Engineer: The surface this nanobody covers is a largely hydrophobic patch of helices, with an adjoining loop and strand, on an SCP2 domain-containing protein from Actinomycetota.

The target is: MRFLSADFLSSWAHVDRPKIEDAAGIICIKIDGGPDGKLVVSIVMIDGRVVSAELGSVRGRNLELKMTYELAASLYRGEVDPAVEYMKGEIKVDGEMALWLKLLPVWRERFVSQHFMLVPGELIF

The starting binder is: QVQLVESGGGLVQAGGSLRLSCAASGITISDSIMGWYRQAPGKERELVAGILVLIGIFYYADSVKGRFTISRDNAKNTVYLQMNSLKPEDTAVYYCAASSLSNTDPKYWGQGTQVTVSS

Analyst: The structures are modelled, so every binding effect drawn from them is a prediction, not a measurement. Numbering runs sequentially along each chain, without an antibody scheme. Each mutant is compared with the template, the best design so far.

Engineer: Binder T104, in CDR3, rests against target Y86 and M87 and hydrogen-bonds to the backbone of Y86 and G89. What does T104P do to binding?

Analyst: Predicted binding becomes weaker, so the template stays. Proline touches all three target residues but makes neither hydrogen bond. Its ring also restricts the backbone, which may not suit this loop.

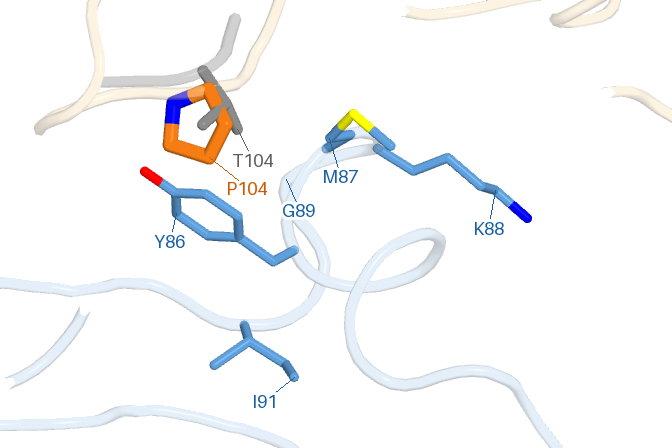
T104P near target Y86, M87 and G89, with the old side chain gray, the new one orange and target residues blue. Here and below, any dashes link polar atoms that lie close in one sampled model; the text goes by what most predictions agree on, which may be fewer bonds.

Engineer: Binder L101, also in CDR3, bonds through its backbone to target Y86, a partner it shares with T104. Does L101I/T104S strengthen or weaken binding?

Analyst: Neither; predicted binding stays about the same, and the pair is not kept. Isoleucine preserves the backbone bond, and serine still bonds to target Y86, though not G89. Binder P106 gains contact with target K88, while binder D105 loses its salt bridge to target K92. Gains and losses may balance.

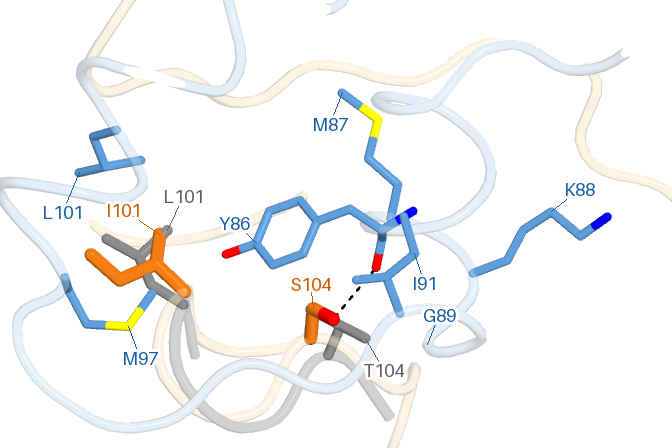
L101I/T104S with target Y86, K88, G89 and M97.

Engineer: In the binder's CDR2, G50 has no steady contact, while I57 lies against target L104, P105 and R108. How does G50R/I57L compare with the template?

Analyst: It falls short in predicted affinity and is dropped. Arginine bonds to the backbone of target M87, and leucine shifts to A83 and M87. Binder F58 loses its backbone bond to target R108, and binder T104 its bond to target Y86. The new contacts may come at the cost of better ones.

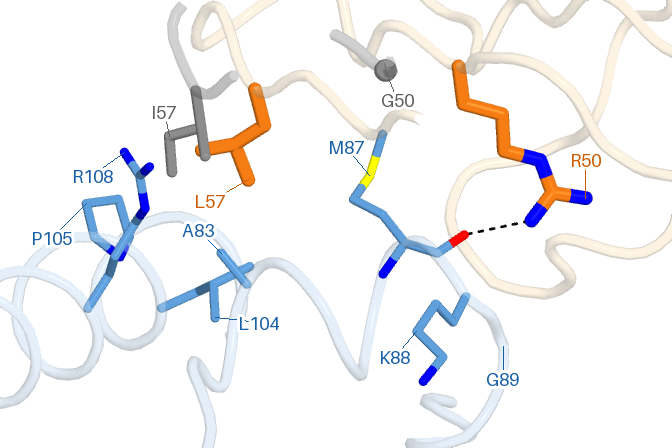
G50R/I57L with target A83, M87, P105 and R108.

Engineer: T104P/D105N replaces both the threonine bonded to target Y86 and G89 and the aspartate paired with target K92. Weaker or stronger?

Analyst: Weaker, as modelled, so it is set aside. Proline again makes contact without hydrogen bonds, and neutral asparagine only grazes target K88, G89 and K92. Since proline alone is already unfavorable, the missing salt bridge need not be the cause.

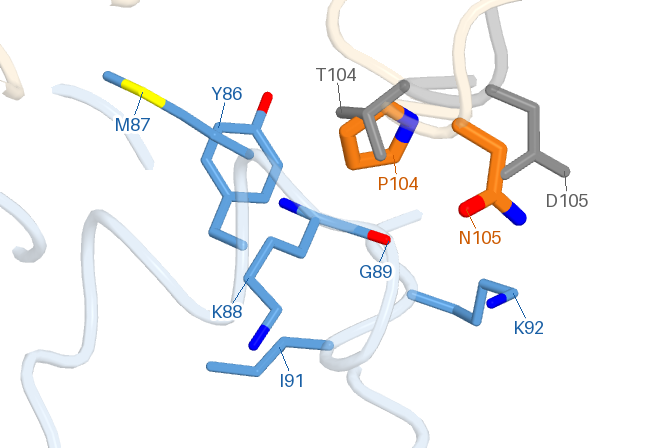
T104P/D105N with target Y86, G89 and K92.

Engineer: In CDR2, binder I51 brushes target M87, and binder L52 lightly touches target Y86, M87, L101 and L104. After I51Y/L52Y, does binding go down?

Analyst: Yes, predicted binding drops sharply, and the template stands. The mutant has no reliable modelled placement, so contacts cannot explain the result. Two adjacent aromatic rings may crowd the interface or distort the loop.

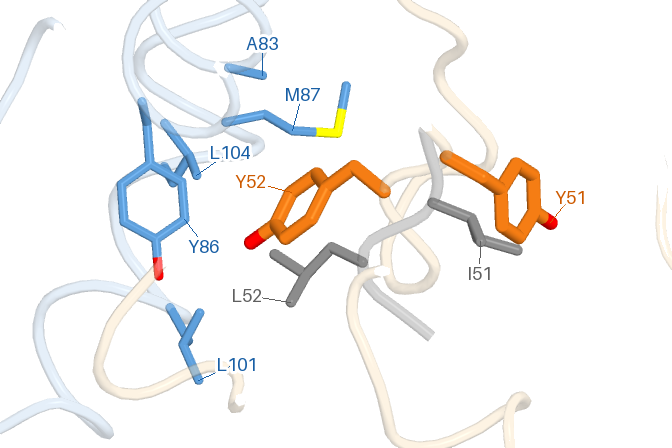
I51Y/L52Y with target Y86, M87, L101 and L104.

Engineer: What consequence does I57V have, shortening the binder side chain that meets target L104, P105 and R108?

Analyst: Essentially none for predicted binding, and it is not adopted. Valine touches target A83, M87 and R108, and binder L52 and L54 gain hydrophobic contacts. These may offset the hydrogen bonds lost from binder F58 to target R108 and from binder T104 to target Y86.

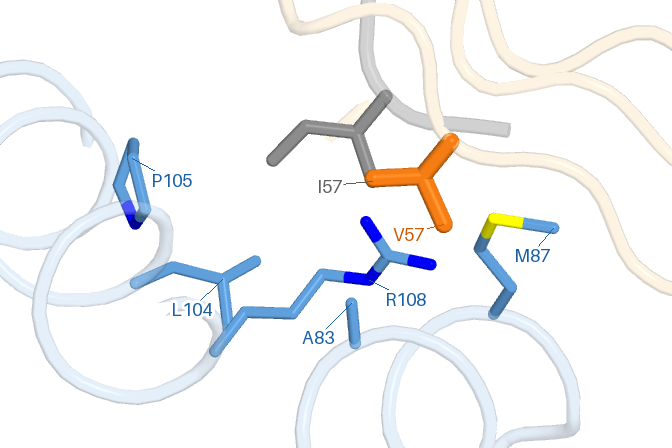
I57V with target A83, M87, P105 and R108.

Engineer: Next door, binder F58 holds target R108 through a backbone hydrogen bond. Is F58T predicted to strengthen or weaken binding?

Analyst: It is predicted to strengthen it, and this mutant becomes the template. Threonine keeps the backbone bond, while the salt bridge from binder D105 to target K92 disappears, so the contacts do not explain the gain. Perhaps a small polar side chain suits a position where the ring has no target partner.

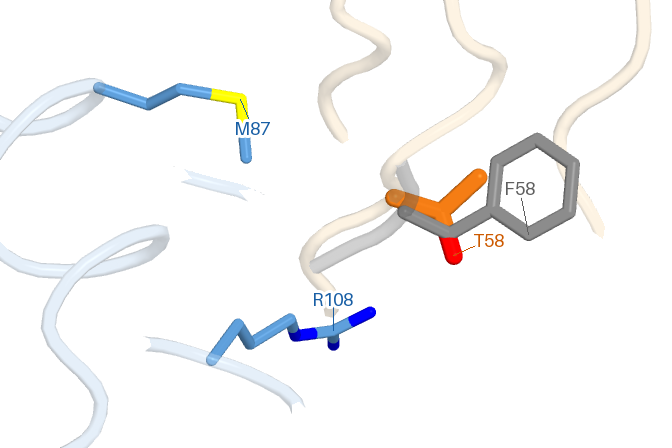
F58T with target M87 and R108.

Engineer: Binder G50 now grazes target M87, and binder Y59, also in CDR2, leans on target V84. How does G50P/Y59M compare in affinity?

Analyst: It closely matches the template in the predictions and is not carried forward. Both new residues meet target M87, and methionine retains V84. More contact with M87 is apparently not enough for a gain.

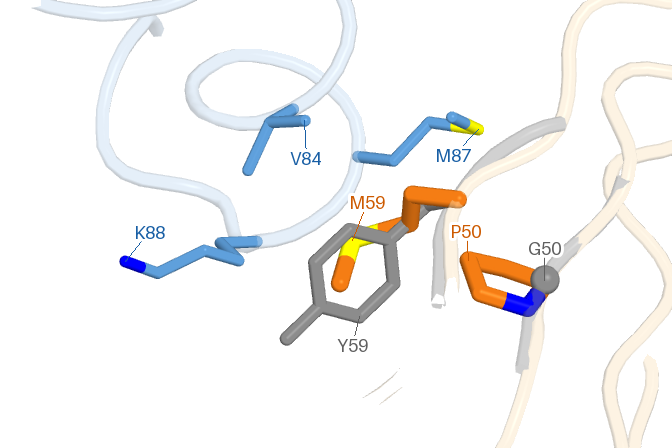
G50P/Y59M with target V84, M87 and K88.

Engineer: In CDR3, binder S102 skims target V93 and M97, while binder T104 touches target Y86 and M87 and bonds to the G89 backbone. Weaker or stronger with S102T/T104P?

Analyst: Much weaker by prediction, so both are discarded. The new threonine only brushes target V93, D94 and M97, and proline keeps firm contact with G89 alone. Proline is the likelier culprit given its earlier showing, although S102T may contribute.

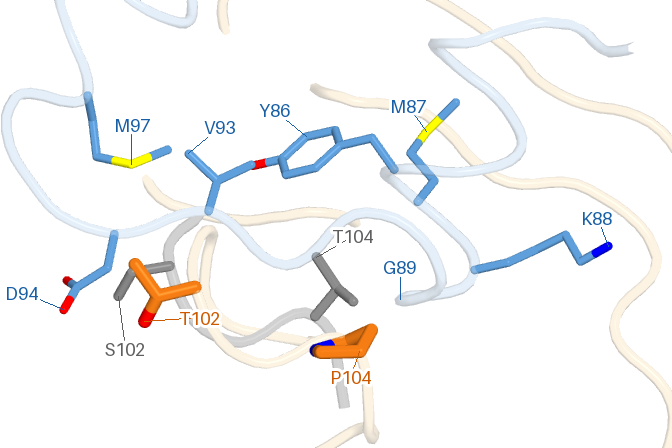
S102T/T104P with target Y86, G89, V93 and M97.

Engineer: Binder D31, in CDR1, has no stable partner, and binder I57 now sits against target P105 and R108. Does binding fall after D31T/I57R?

Analyst: Yes, computed binding falls steeply, and the template is unchanged. Binder T31 stays unengaged, while arginine pairs with target D81 and touches A83. Binder I55 leaves target P105, and the hydrogen bonds to target R108 and G89 vanish. The new salt bridge may draw CDR2 away from a better position.

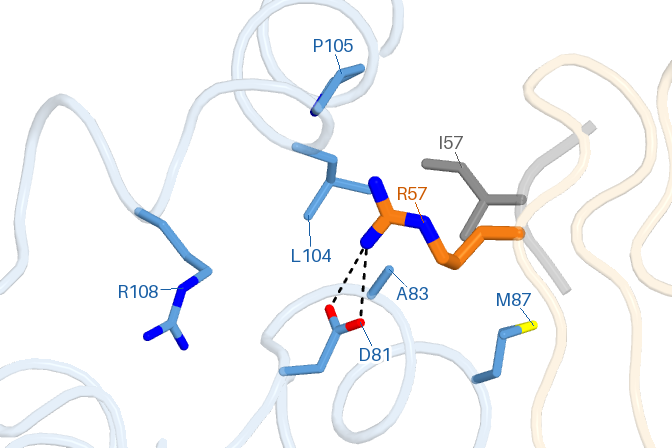
I57R with target D81, A83, P105 and R108.

Engineer: Binder L52 currently contacts target L101, and binder S102 is just within reach of target V93 and M97. What effect does L52M/S102G have?

Analyst: Binding is expected to weaken, so neither change stays. Methionine meets target Y86, M87 and L104 in place of L101, and glycine remains marginal. Both could add costly flexibility, but their effects cannot be separated.

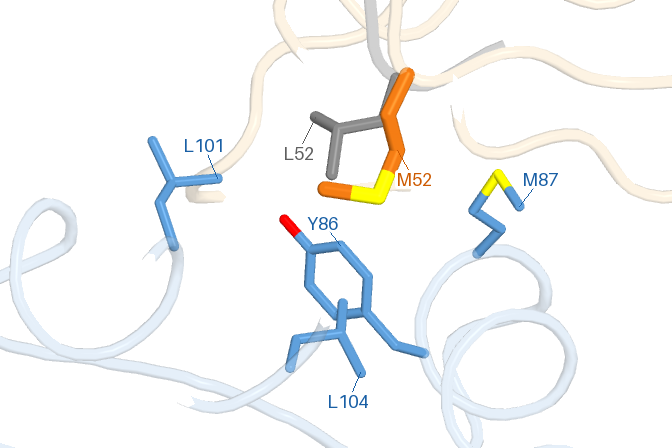
L52M with target Y86, M87, L101 and L104.

Engineer: Target L101 is touched firmly by binder L52 and faintly by its CDR2 neighbor L54. Should L52I/L54E strengthen or weaken binding?

Analyst: The prediction is stronger binding, making this the template. Isoleucine settles against target Y86 and M87, while binder E54 and I55 both meet target L101. Glutamate forms no salt bridge; its carbon stem may cover the leucine while its charge faces water. Neither change can take the credit alone.

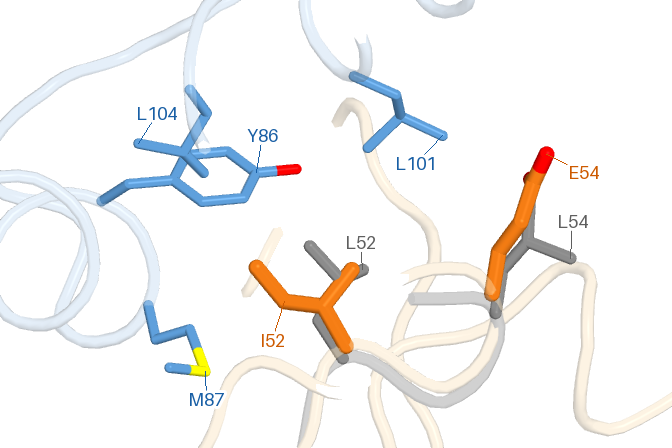
L52I/L54E with target Y86, M87 and L101.

Engineer: Binder T58 has its backbone bond to target R108, and binder T104 rests on target Y86 and M87. How does T58F/T104P measure up?

Analyst: It falls far short of the template in predicted affinity and is dropped. Those contacts all survive, and proline even adds target G89, so they offer no explanation. The result does agree with the earlier single changes, which favor threonine over each replacement.

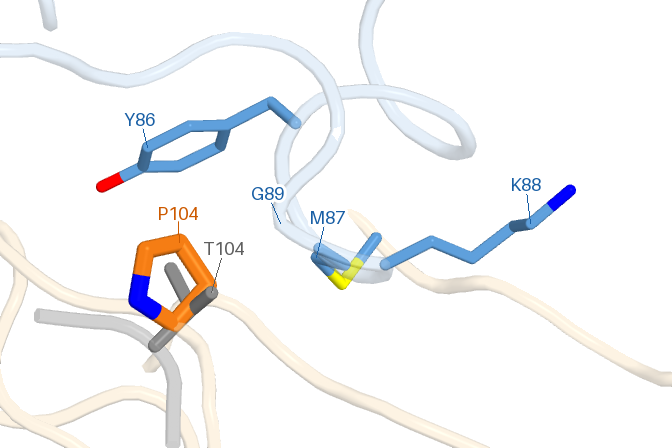
T104P with target Y86, M87, K88 and G89.

Engineer: Binder I52 and T104 both lie against target Y86 and M87. Weaker or stronger with I52L/T104G?

Analyst: Stronger, as modelled, and it becomes the template. The restored leucine touches target Y86 and L101. Glycine makes little contact itself, but binder S102 now forms hydrogen bonds with the backbone of target V93, through both backbone and side chain, and binder N103 meets target K92. Glycine plausibly lets CDR3 lie along that strand, though its effect is not isolated from I52L.

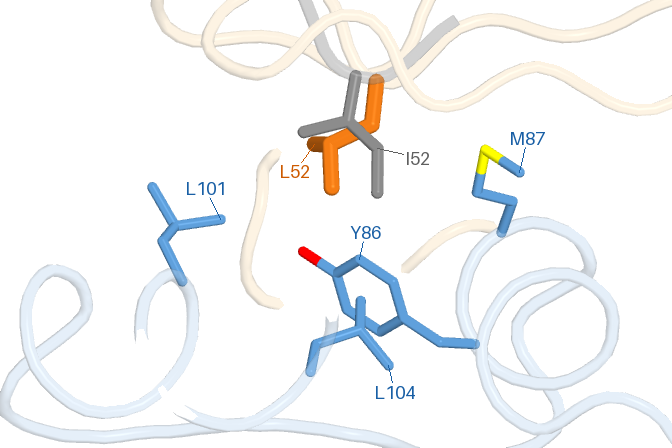
I52L with target Y86, M87, L101 and L104.

Engineer: Binder G104 skims target Y86 through G89, and in this template binder D105 has its salt bridge to target K92. Does binding go down after G104P/D105N?

Analyst: Yes, predicted binding goes down a long way, so the template holds. Proline presses on target M87 and G89, asparagine has no steady partner, and binder S102 and N103 lose their hold on target V93 and K92. The loop seems to lift off the strand.

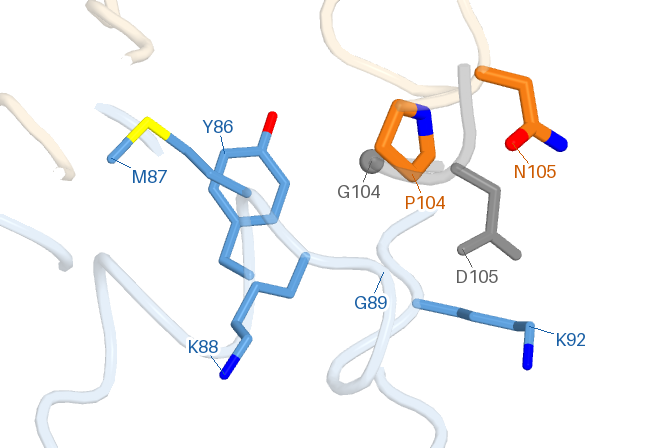
G104P/D105N with target M87, G89 and K92.

Engineer: What follows from G104P alone, replacing that lightly touching glycine while keeping binder D105?

Analyst: Predicted binding becomes much weaker, and the change is rejected. Proline again meets target M87 and G89, and the same S102 and N103 contacts disappear although the salt bridge survives. Proline is therefore enough for the loss, probably because it prevents the backbone shape that reaches the strand.

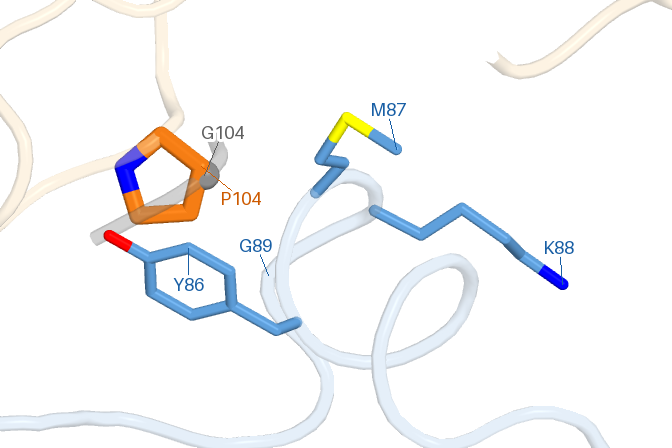
G104P with target Y86, M87, K88 and G89.

Engineer: Which design comes out best overall?

Analyst: The one carrying L54E/F58T/T104G, with position 52 back at leucine. Its predicted binding is far better than the starting binder's, and its interface is modelled with confidence.

Its sequence is: QVQLVESGGGLVQAGGSLRLSCAASGITISDSIMGWYRQAPGKERELVAGILVEIGITYYADSVKGRFTISRDNAKNTVYLQMNSLKPEDTAVYYCAASSLSNGDPKYWGQGTQVTVSS

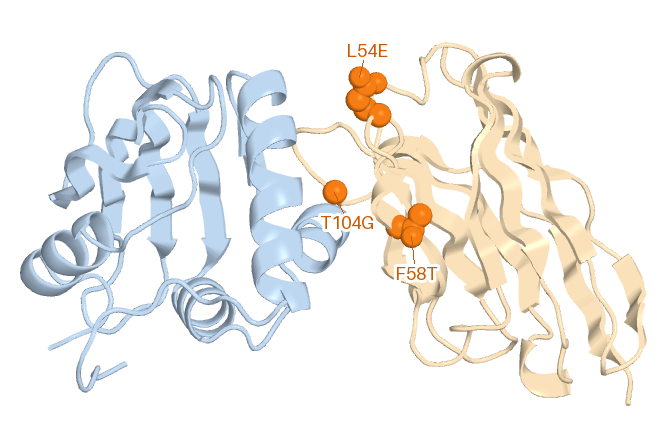
The final complex, with the target pale blue, the binder pale orange and side chains that differ from the start as orange spheres.

Engineer: So what does this target want from a binder?

Analyst: The predictions favor nonpolar contact over the helices and hydrogen bonds along the strand. On the helices, binder I33 covers target Y86 and M87, binder L52 and E54 share target L101, and binder I55 and I57 meet target P105. Binder Y59 covers target V84 and joins framework L47 against target K88. Branched aliphatic side chains suit positions 52 and 57, and threonine is preferred to phenylalanine at 58, where the backbone holds target R108.

In CDR3, the favored arrangement has the binder L101 backbone bonded to target Y86, serine at 102 bonded to target V93, N103 and an acidic D105 beside target K92, and a flexible glycine at 104.

Above all, the predictions argue against proline at binder position 104. They also disfavor paired tyrosines at 51 and 52, and the mutants with arginine at 50 or 57, though each arginine comes with a second change. New contacts tend to bring no predicted gain when they displace the backbone bond to target R108.